Interviewer: The target is a glutaredoxin from Gammaproteobacteria: MFRVYGKSNCPYCVKAVSLLQGDSIEYEYYDISGNKELIDNFKSQGFTTVPQIWFNDEHIGGYDDLVKFIDK

The starting design is an 89-residue minibinder: SRPETQAEIARLRREKYANSKRIARLLRRQGAFKRRIRSLLRNSPGSGSAERQIASHRRQIAALRRRIAPLERANAVLLAQIRALQAMN

Backbone model:
């Protein structure tokens, strides 16, 4: 299960979702806008940008990392 | 933590990550067959030829699921091994 954490005006969040949708890969999307606790938690882990993407328990990273992860 | 324990955790993490990439590639292939089924249902409802192609694509989806399942089970074991080693530190 892919999980994409993003926000509404985020071009790379749109690109990540479009990639998964285009390949018909199941995913969950979480908008973190206004969730200060979750944003602070990400920052404490060193995740200062969106999107942040997981596959199951694997932290993949951002859009460029997702492309590498699912490409041959 | 001990160097040999950290080296073993790193090895297990690399193996688990490689399995996760294989799973993701298999999910992409499965998605291609799902799209073909949707197109056939949309464009050729009730066609006997379309029904045979859909059945073939469904068999490919099932075969891909059978390849994914052992990788998921392997990753569950690898994760448990990693956590056990981390708990020893």
């Amino acid at each position: 299960m892919f999980r994409v954490y993003g926000k509404s005006n985020c071009p790379y969040c749109v690109k990540a979702v479009s990639l998964l949708q285009g390949d018909s890969i199941e995913y969950e999307y979480y908008d973190i806008s206004g969730n200060k606790e979750l944003i602070d938690n990400f920052k404490s882990q060193g995740f200062t940008t969106v999107p942040q993407i997981w596959f199951n328990d694997e932290h993949i990273g951002g859009y460029d990392d997702l492309v590498k992860f699912i490409d041959k | 933590s001990r160097p040999e324990t950290q080296a073993e955790i790193a090895r297990l993490r690399r193996e688990k990550y490689a399995n996760s990439k294989r799973i993701a590639r298999l999910l992409r292939r499965q998605g291609a067959f799902k799209r073909r089924i949707r197109s056939l249902l949309r464009n050729s409802p009730g066609s006997g030829s379309a029904e045979r192609q859909i059945a073939s694509h469904r068999r490919q989806i099932a075969a891909l699921r059978r390849r994914i399942a052992p990788l998921e089970r392997a990753n569950a074991v690898l994760l448990a091994q990693i956590r056990a080693l981390q708990a020893m530190n």

How does it sit?

Designer: Every structure here is computed, and every verdict on binding is a prediction rather than a measurement. The binder lays its first helix across the target's Phe2, Phe55 and Phe69, using Tyr17, Ser20, Lys21, Ile23, Ala24 and Leu27. At one end, binder Lys16 forms salt bridges with target Asp57 and Glu58. Toward the other, binder Arg28 pairs with target Asp23 and Asp71, while binder Arg35 and Arg38 hydrogen-bond to the target's Gly22 to Ser24 stretch.

Interviewer: What happens with K21D, I23Q, L27Q and R35Y together?

Designer: The set is predicted to be strongly deleterious, with no reliable pose. In the parent sequence, Lys21 rests on target Phe69, Ile23 and Leu27 cover target Phe55, and Arg35 bonds to the target backbone. Making that aromatic cover more polar may be costly, but no single replacement can be blamed.

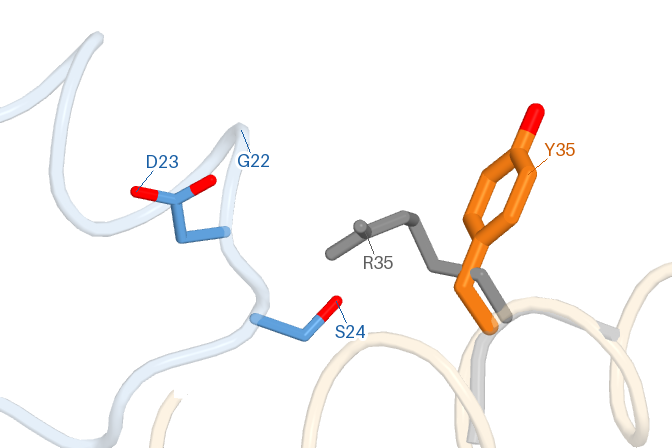
R35Y is overlaid on the earlier pose near target Gly22, Asp23 and Ser24, with the old side chain gray, the new one orange and target residues blue. In every panel, a dashed line is a polar contact in that particular model; the discussion ignores those that don't recur across predictions.

Interviewer: And R28F on its own?

Designer: That is predicted to be strongly beneficial, and this design becomes the parent sequence. Arginine's salt bridges give way to a ring nestled among target Phe2, Leu19, Leu20, Asp23, Ile25, Ile70 and Lys72. Burying this largely hydrophobic patch probably outweighs the lost charge pairs. Binder Arg25 also gains hydrogen bonds to the backbone of target Lys68 and Phe69.

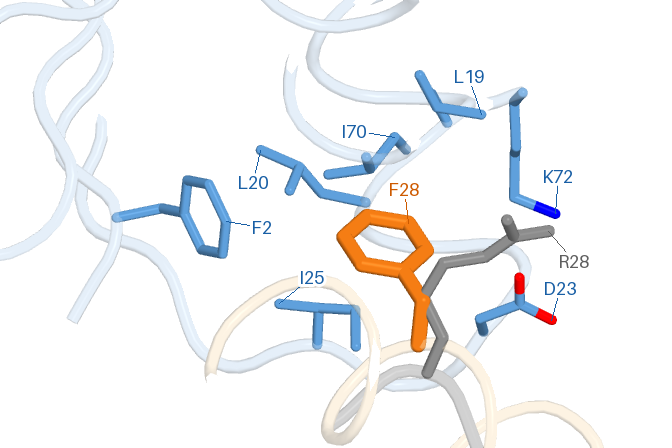
R28F is shown with target Phe2, Leu19, Leu20, Asp23, Ile25, Ile70 and Lys72.

Interviewer: How about K21R, A24G, F28H and R38Q?

Designer: Together they are predicted to be highly deleterious, and the binder's placement becomes uncertain. Histidine is more polar than the Phe28 it replaces, while glycine removes Ala24's contact surface for target Phe55 and Phe69 and tends to loosen helices. Either could contribute, as could the other replacements.

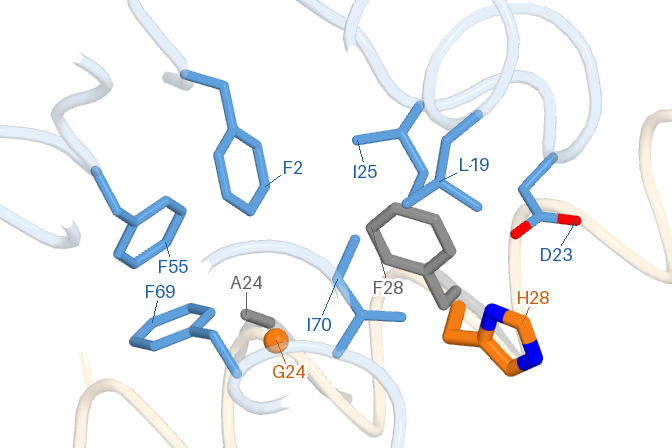
F28H and A24G appear among target Phe2, Leu19, Ile25, Phe55, Phe69 and Ile70.

Interviewer: What of S20W, K21F, L27I and G31Y?

Designer: This design is predicted to be very deleterious, with no dependable complex. Binder Ser20 lies against target Phe55 and Glu58, Lys21 against Phe69 and Leu27 against Phe55, while Gly31 only grazes target Asp23. The added rings may crowd a helix that already sits close.

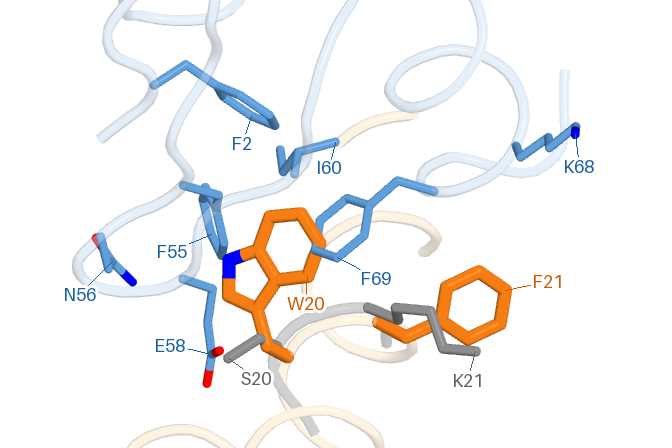
S20W and K21F are overlaid on the earlier pose beside target Phe55, Glu58 and Phe69.

Interviewer: What does I23D do?

Designer: It is predicted to be strongly deleterious. Ile23 leans on target Phe55, whereas the aspartate finds no stable partner. The pose shifts, and binder Lys16 loses its salt bridges to target Asp57 and Glu58. In this parent sequence, the isoleucine seems to help hold the helix in position.

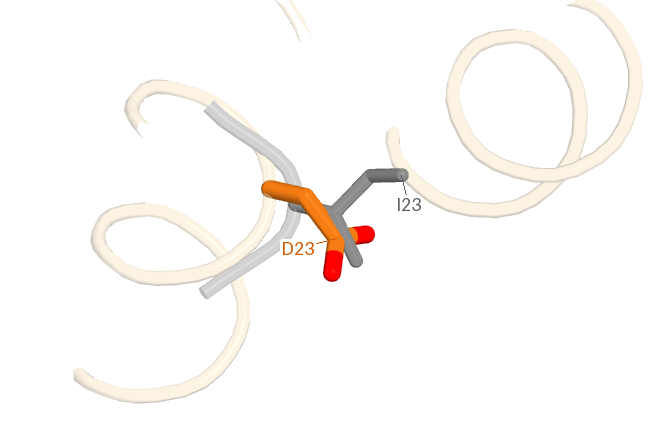
I23D is shown with the old binder laid onto the new pose and no target residue close enough to draw.

Interviewer: Suppose we take K21T, F28M, G31D and R38Y.

Designer: The combination is predicted to be heavily deleterious, and no convincing pose emerges. Methionine lacks Phe28's flat ring, and Asp31 would bring negative charge close to target Asp23. Lys21's contact with target Phe69 and Arg38's bond to target Ser24 are also at stake, so the cause is unresolved.

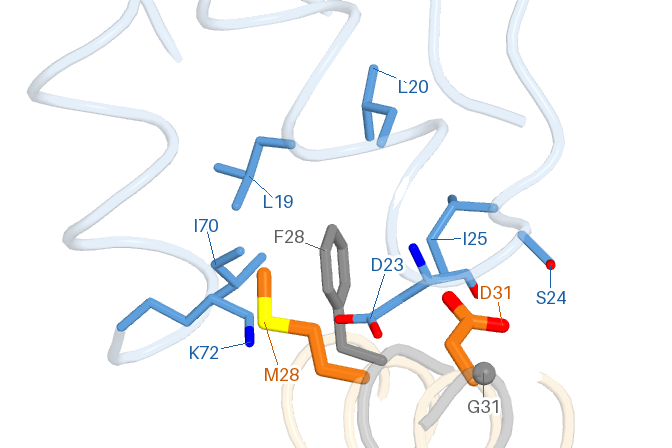
F28M and G31D are overlaid on the earlier pose near target Leu19, Asp23, Ile25 and Ile70.

Interviewer: How does Y17W fare?

Designer: It is predicted to be beneficial, and it joins the parent sequence. Tryptophan lies against target Glu58 and Phe69 just as tyrosine does, and binder Ser20 gains a hydrogen bond to that glutamate. The broader ring may cover the same surface more fully.

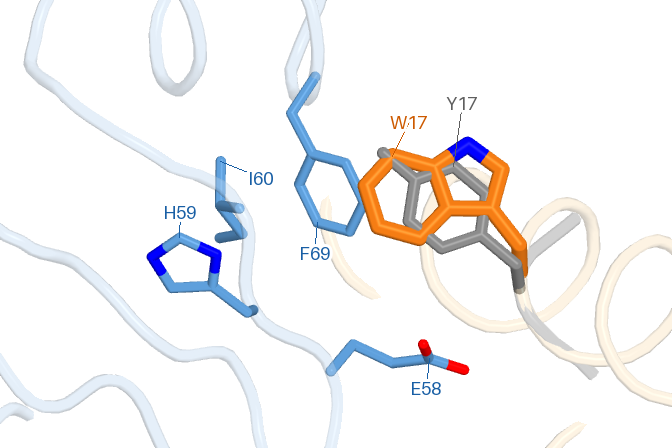
Y17W is shown beside target Glu58, His59, Ile60 and Phe69.

Interviewer: What about I23D, A24V, R25K and F28R together?

Designer: As a group they are predicted to be beneficial, and all are carried forward. Binder Val24 reaches target Phe2, Phe69 and Ile70, and the restored Arg28 pairs again with target Asp23 and Asp71. Binder Lys25 gives up arginine's backbone bonds and only brushes target Lys72. The binder's Asp23 now stays against target Phe55, and its Trp17 adds target Ile60.

Interviewer: How does that square with the earlier designs?

Designer: Context matters. Valine may supply hydrophobic packing that makes Ile23 and Phe28 dispensable, but it is never tested alone, so that remains an inference.

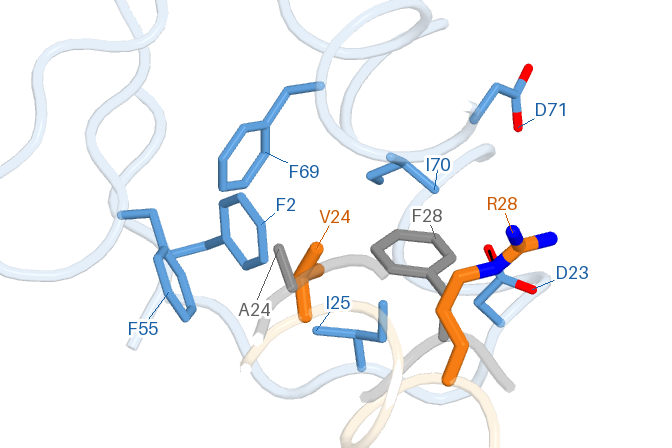
F28R and A24V appear with target Phe2, Asp23, Phe55, Phe69, Ile70 and Asp71.

Interviewer: And K25E, R28N, E72D and L79I?

Designer: They are predicted to be severely deleterious, leaving no trustworthy pose. Asn28 cannot make arginine's salt bridges, and Glu25 adds negative charge near an acidic surface. The other replacements alter the binder's second helix, where Glu72 bonds to target Asn56 and Leu79 touches target Asp57. Their separate effects are hidden here.

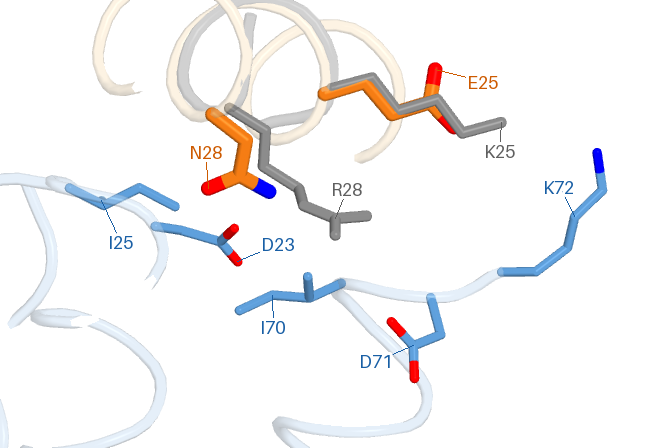
R28N and K25E are overlaid on the earlier pose near target Asp23, Ile70, Asp71 and Lys72.

Interviewer: What comes of L79R?

Designer: It is predicted to be neutral, so leucine stays. Simple contact with target Asp57 becomes a salt bridge, but a charge pair at the edge of an interface may barely repay the water it displaces.

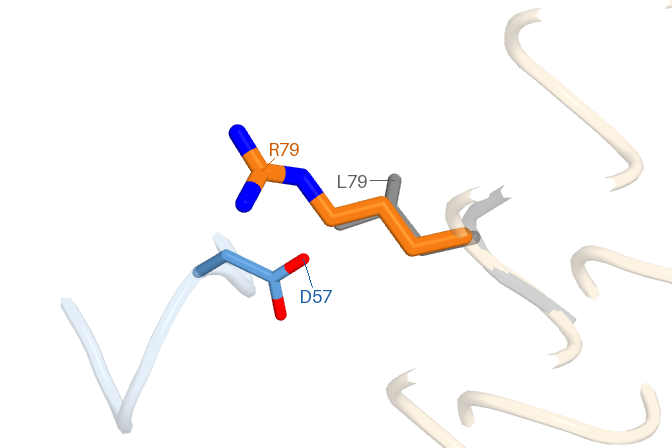
L79R is shown next to target Asp57.

Interviewer: Take K16L, K21R, R35L and R38Y.

Designer: That set is predicted to be strongly deleterious, and the binder has no well-defined position. Leucines cannot reproduce Lys16's salt bridges or Arg35's hydrogen bonds to the target's Gly22 to Ser24 stretch. Lys21, which now bonds to the backbone of target Lys72, changes too, as does Arg38. Weakening both ends of the interface is a plausible cause.

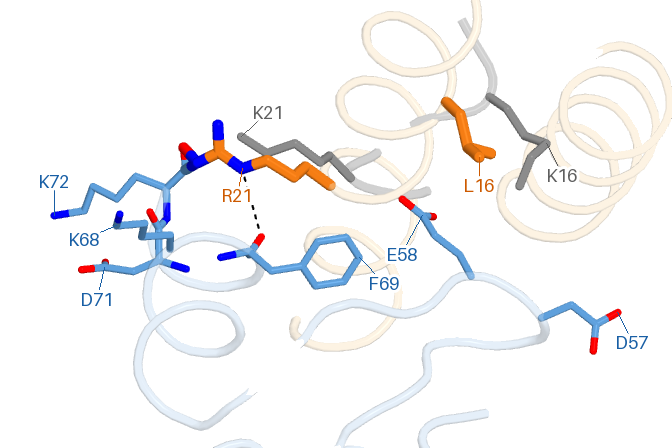
K21R and K16L appear with target Asp57, Glu58, Phe69 and Lys72.

Interviewer: What about K25Q?

Designer: This replacement is predicted to be neutral and is not kept. Where lysine hardly meets the target, glutamine bonds to the backbone of target Ile70, but binder Arg28 loses its salt bridge to target Asp71. The changes may cancel.

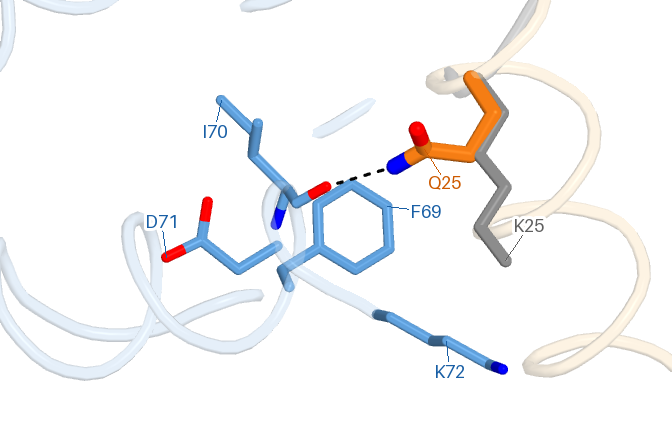
K25Q is shown near target Phe69, Ile70, Asp71 and Lys72.

Interviewer: And W17F, S20A, Q30V and E51Q?

Designer: Collectively they are predicted to be neutral, and the parent sequence stands. Binder Phe17 keeps target Glu58 and Phe69 but misses Ile60, while Ala20 touches the same rings as serine. Binder positions 30 and 51 have no lasting target contact either way. Binder Arg28 again lets go of target Asp71, so that pair looks dispensable.

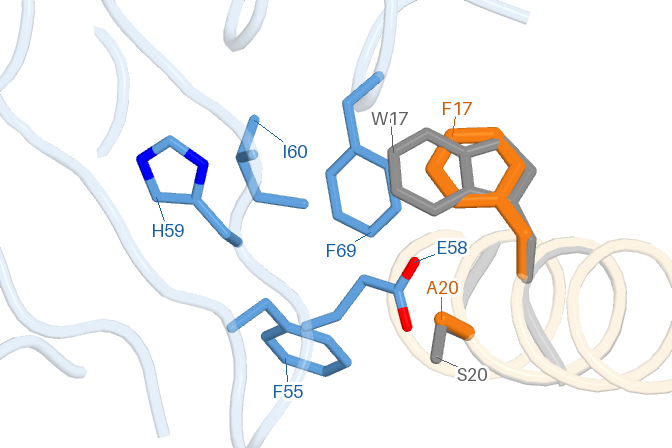
W17F and S20A appear with target Phe55, Glu58, Ile60 and Phe69.

Interviewer: What does K16N do alone?

Designer: It is predicted to be sharply deleterious, with no credible pose. Asparagine is shorter and uncharged, so it cannot form lysine's salt bridges with target Asp57 and Glu58. Those look like a key anchor.

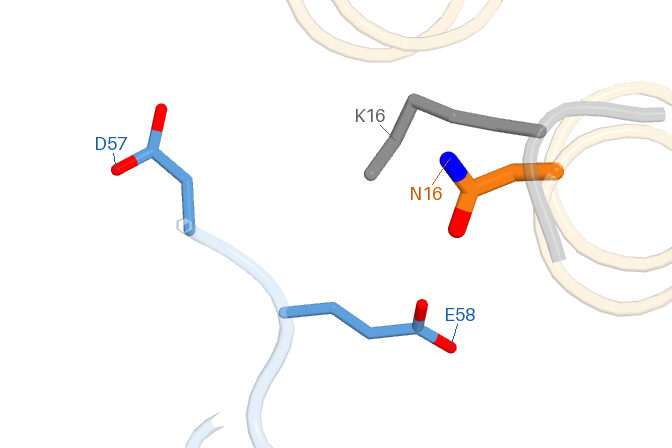
K16N is shown with target Asp57 and Glu58.

Interviewer: And S20A by itself?

Designer: That is predicted to be neutral, and serine remains. Alanine sits against target Phe55 and Phe69 too, although binder Trp17 slips off target Glu58. The serine hydroxyl appears unnecessary here.

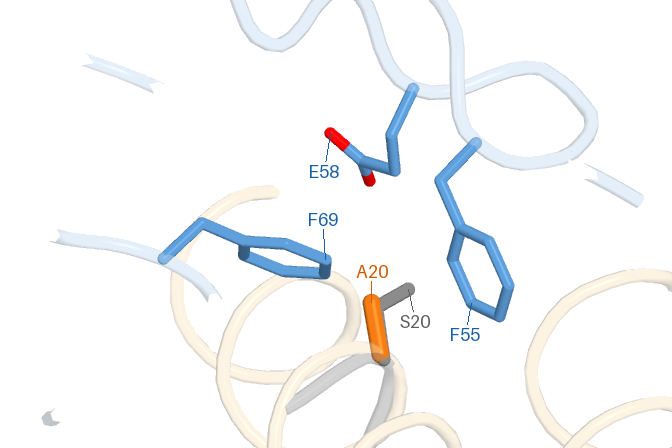
S20A is shown beside target Phe55, Glu58 and Phe69.

Interviewer: How does K25E fare alone?

Designer: It is predicted to be strongly deleterious, and the pose becomes unreliable. Lysine's faint contact with target Lys72 doesn't explain that. Since uncharged glutamine is tolerated, the likely problem is negative charge, perhaps repelled by target Asp71. This replacement could also account for the poor prediction for the earlier design containing it.

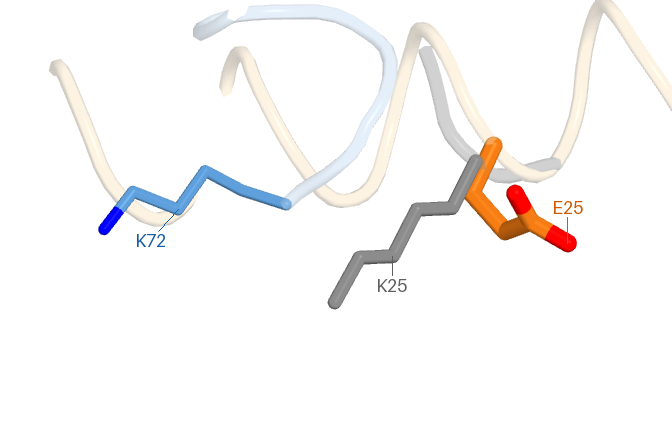
K25E is shown near target Lys72.

Interviewer: What about R38E?

Designer: This one is predicted to be neutral and is left out. Arginine's hydrogen bond to target Ser24 disappears, and glutamate makes no persistent contact. That outlying bond apparently contributes little.

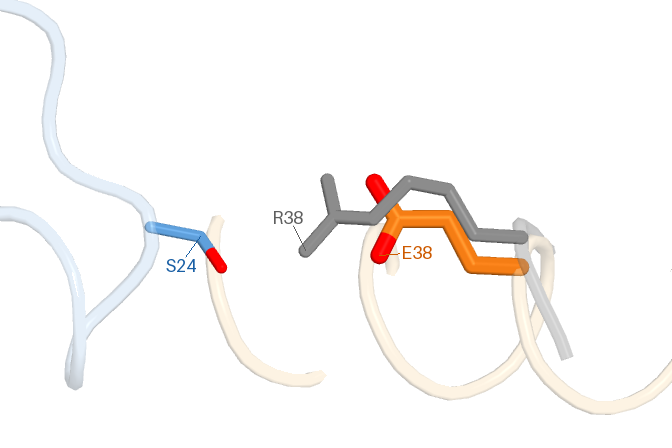
R38E is shown near target Ser24.

Interviewer: And S20V?

Designer: It is predicted to be deleterious, so serine stays. Valine adds target Glu58 to the contacts with Phe55 and Phe69, but binder Lys21 loses its bond to target Lys72 and binder Arg28 its bridge to target Asp71. With serine and alanine both fitting, the branched side chain probably nudges the helix out of place.

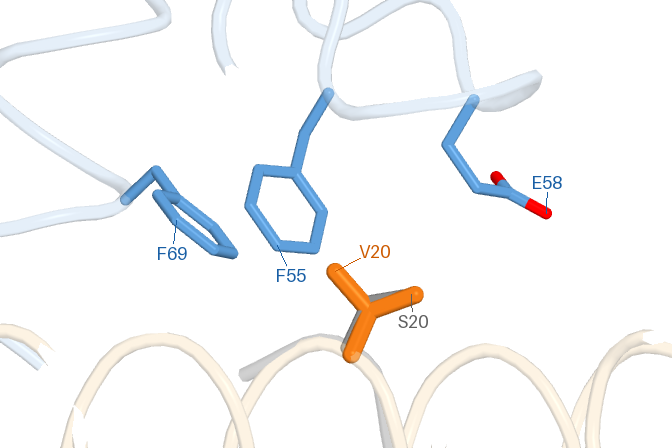
S20V is shown with target Phe55, Glu58 and Phe69.

Interviewer: Which design is best overall?

Designer: The one carrying Y17W, I23D, A24V and R25K, with Arg28 restored. It is predicted to bind far better than the start, with a confidently modelled interface.

Its sequence is: SRPETQAEIARLRREKWANSKRDVKLLRRQGAFKRRIRSLLRNSPGSGSAERQIASHRRQIAALRRRIAPLERANAVLLAQIRALQAMN

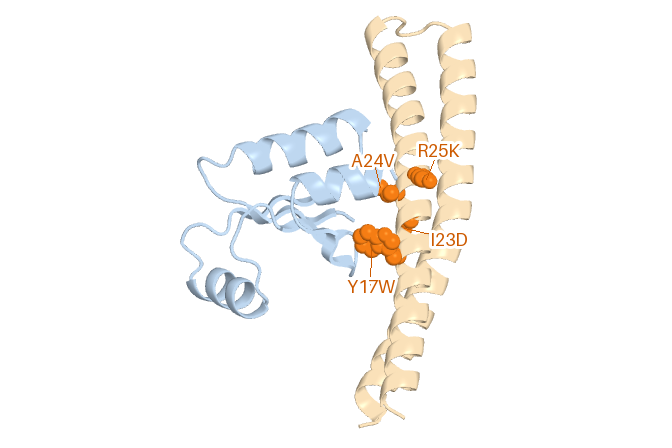
The final complex shows the target in pale blue, the binder in pale orange and side chains that differ from the start as orange spheres.

Interviewer: So what does this target want?

Designer: The predictions favor a helix covering the target's Phe2, Phe55, Phe69 and Ile70. On the binder, that means an aromatic at 17, with tryptophan preferred to tyrosine, a small residue at 20, and hydrophobic packing from Val24 and Leu27. Lys16 should face the target's Asp57 and Glu58. Binder position 28 can use phenylalanine for hydrophobic burial or, in the final setting, arginine for pairing with target Asp23. Lys21 and Arg35 make backbone bonds, though neither is tested alone, while positions 38 and 79 look more forgiving.

The predictions disfavor losing the lysine at binder position 16, branching at 20 and negative charge at 25. Aspartate at binder position 23 is favored only in company with the replacements around it.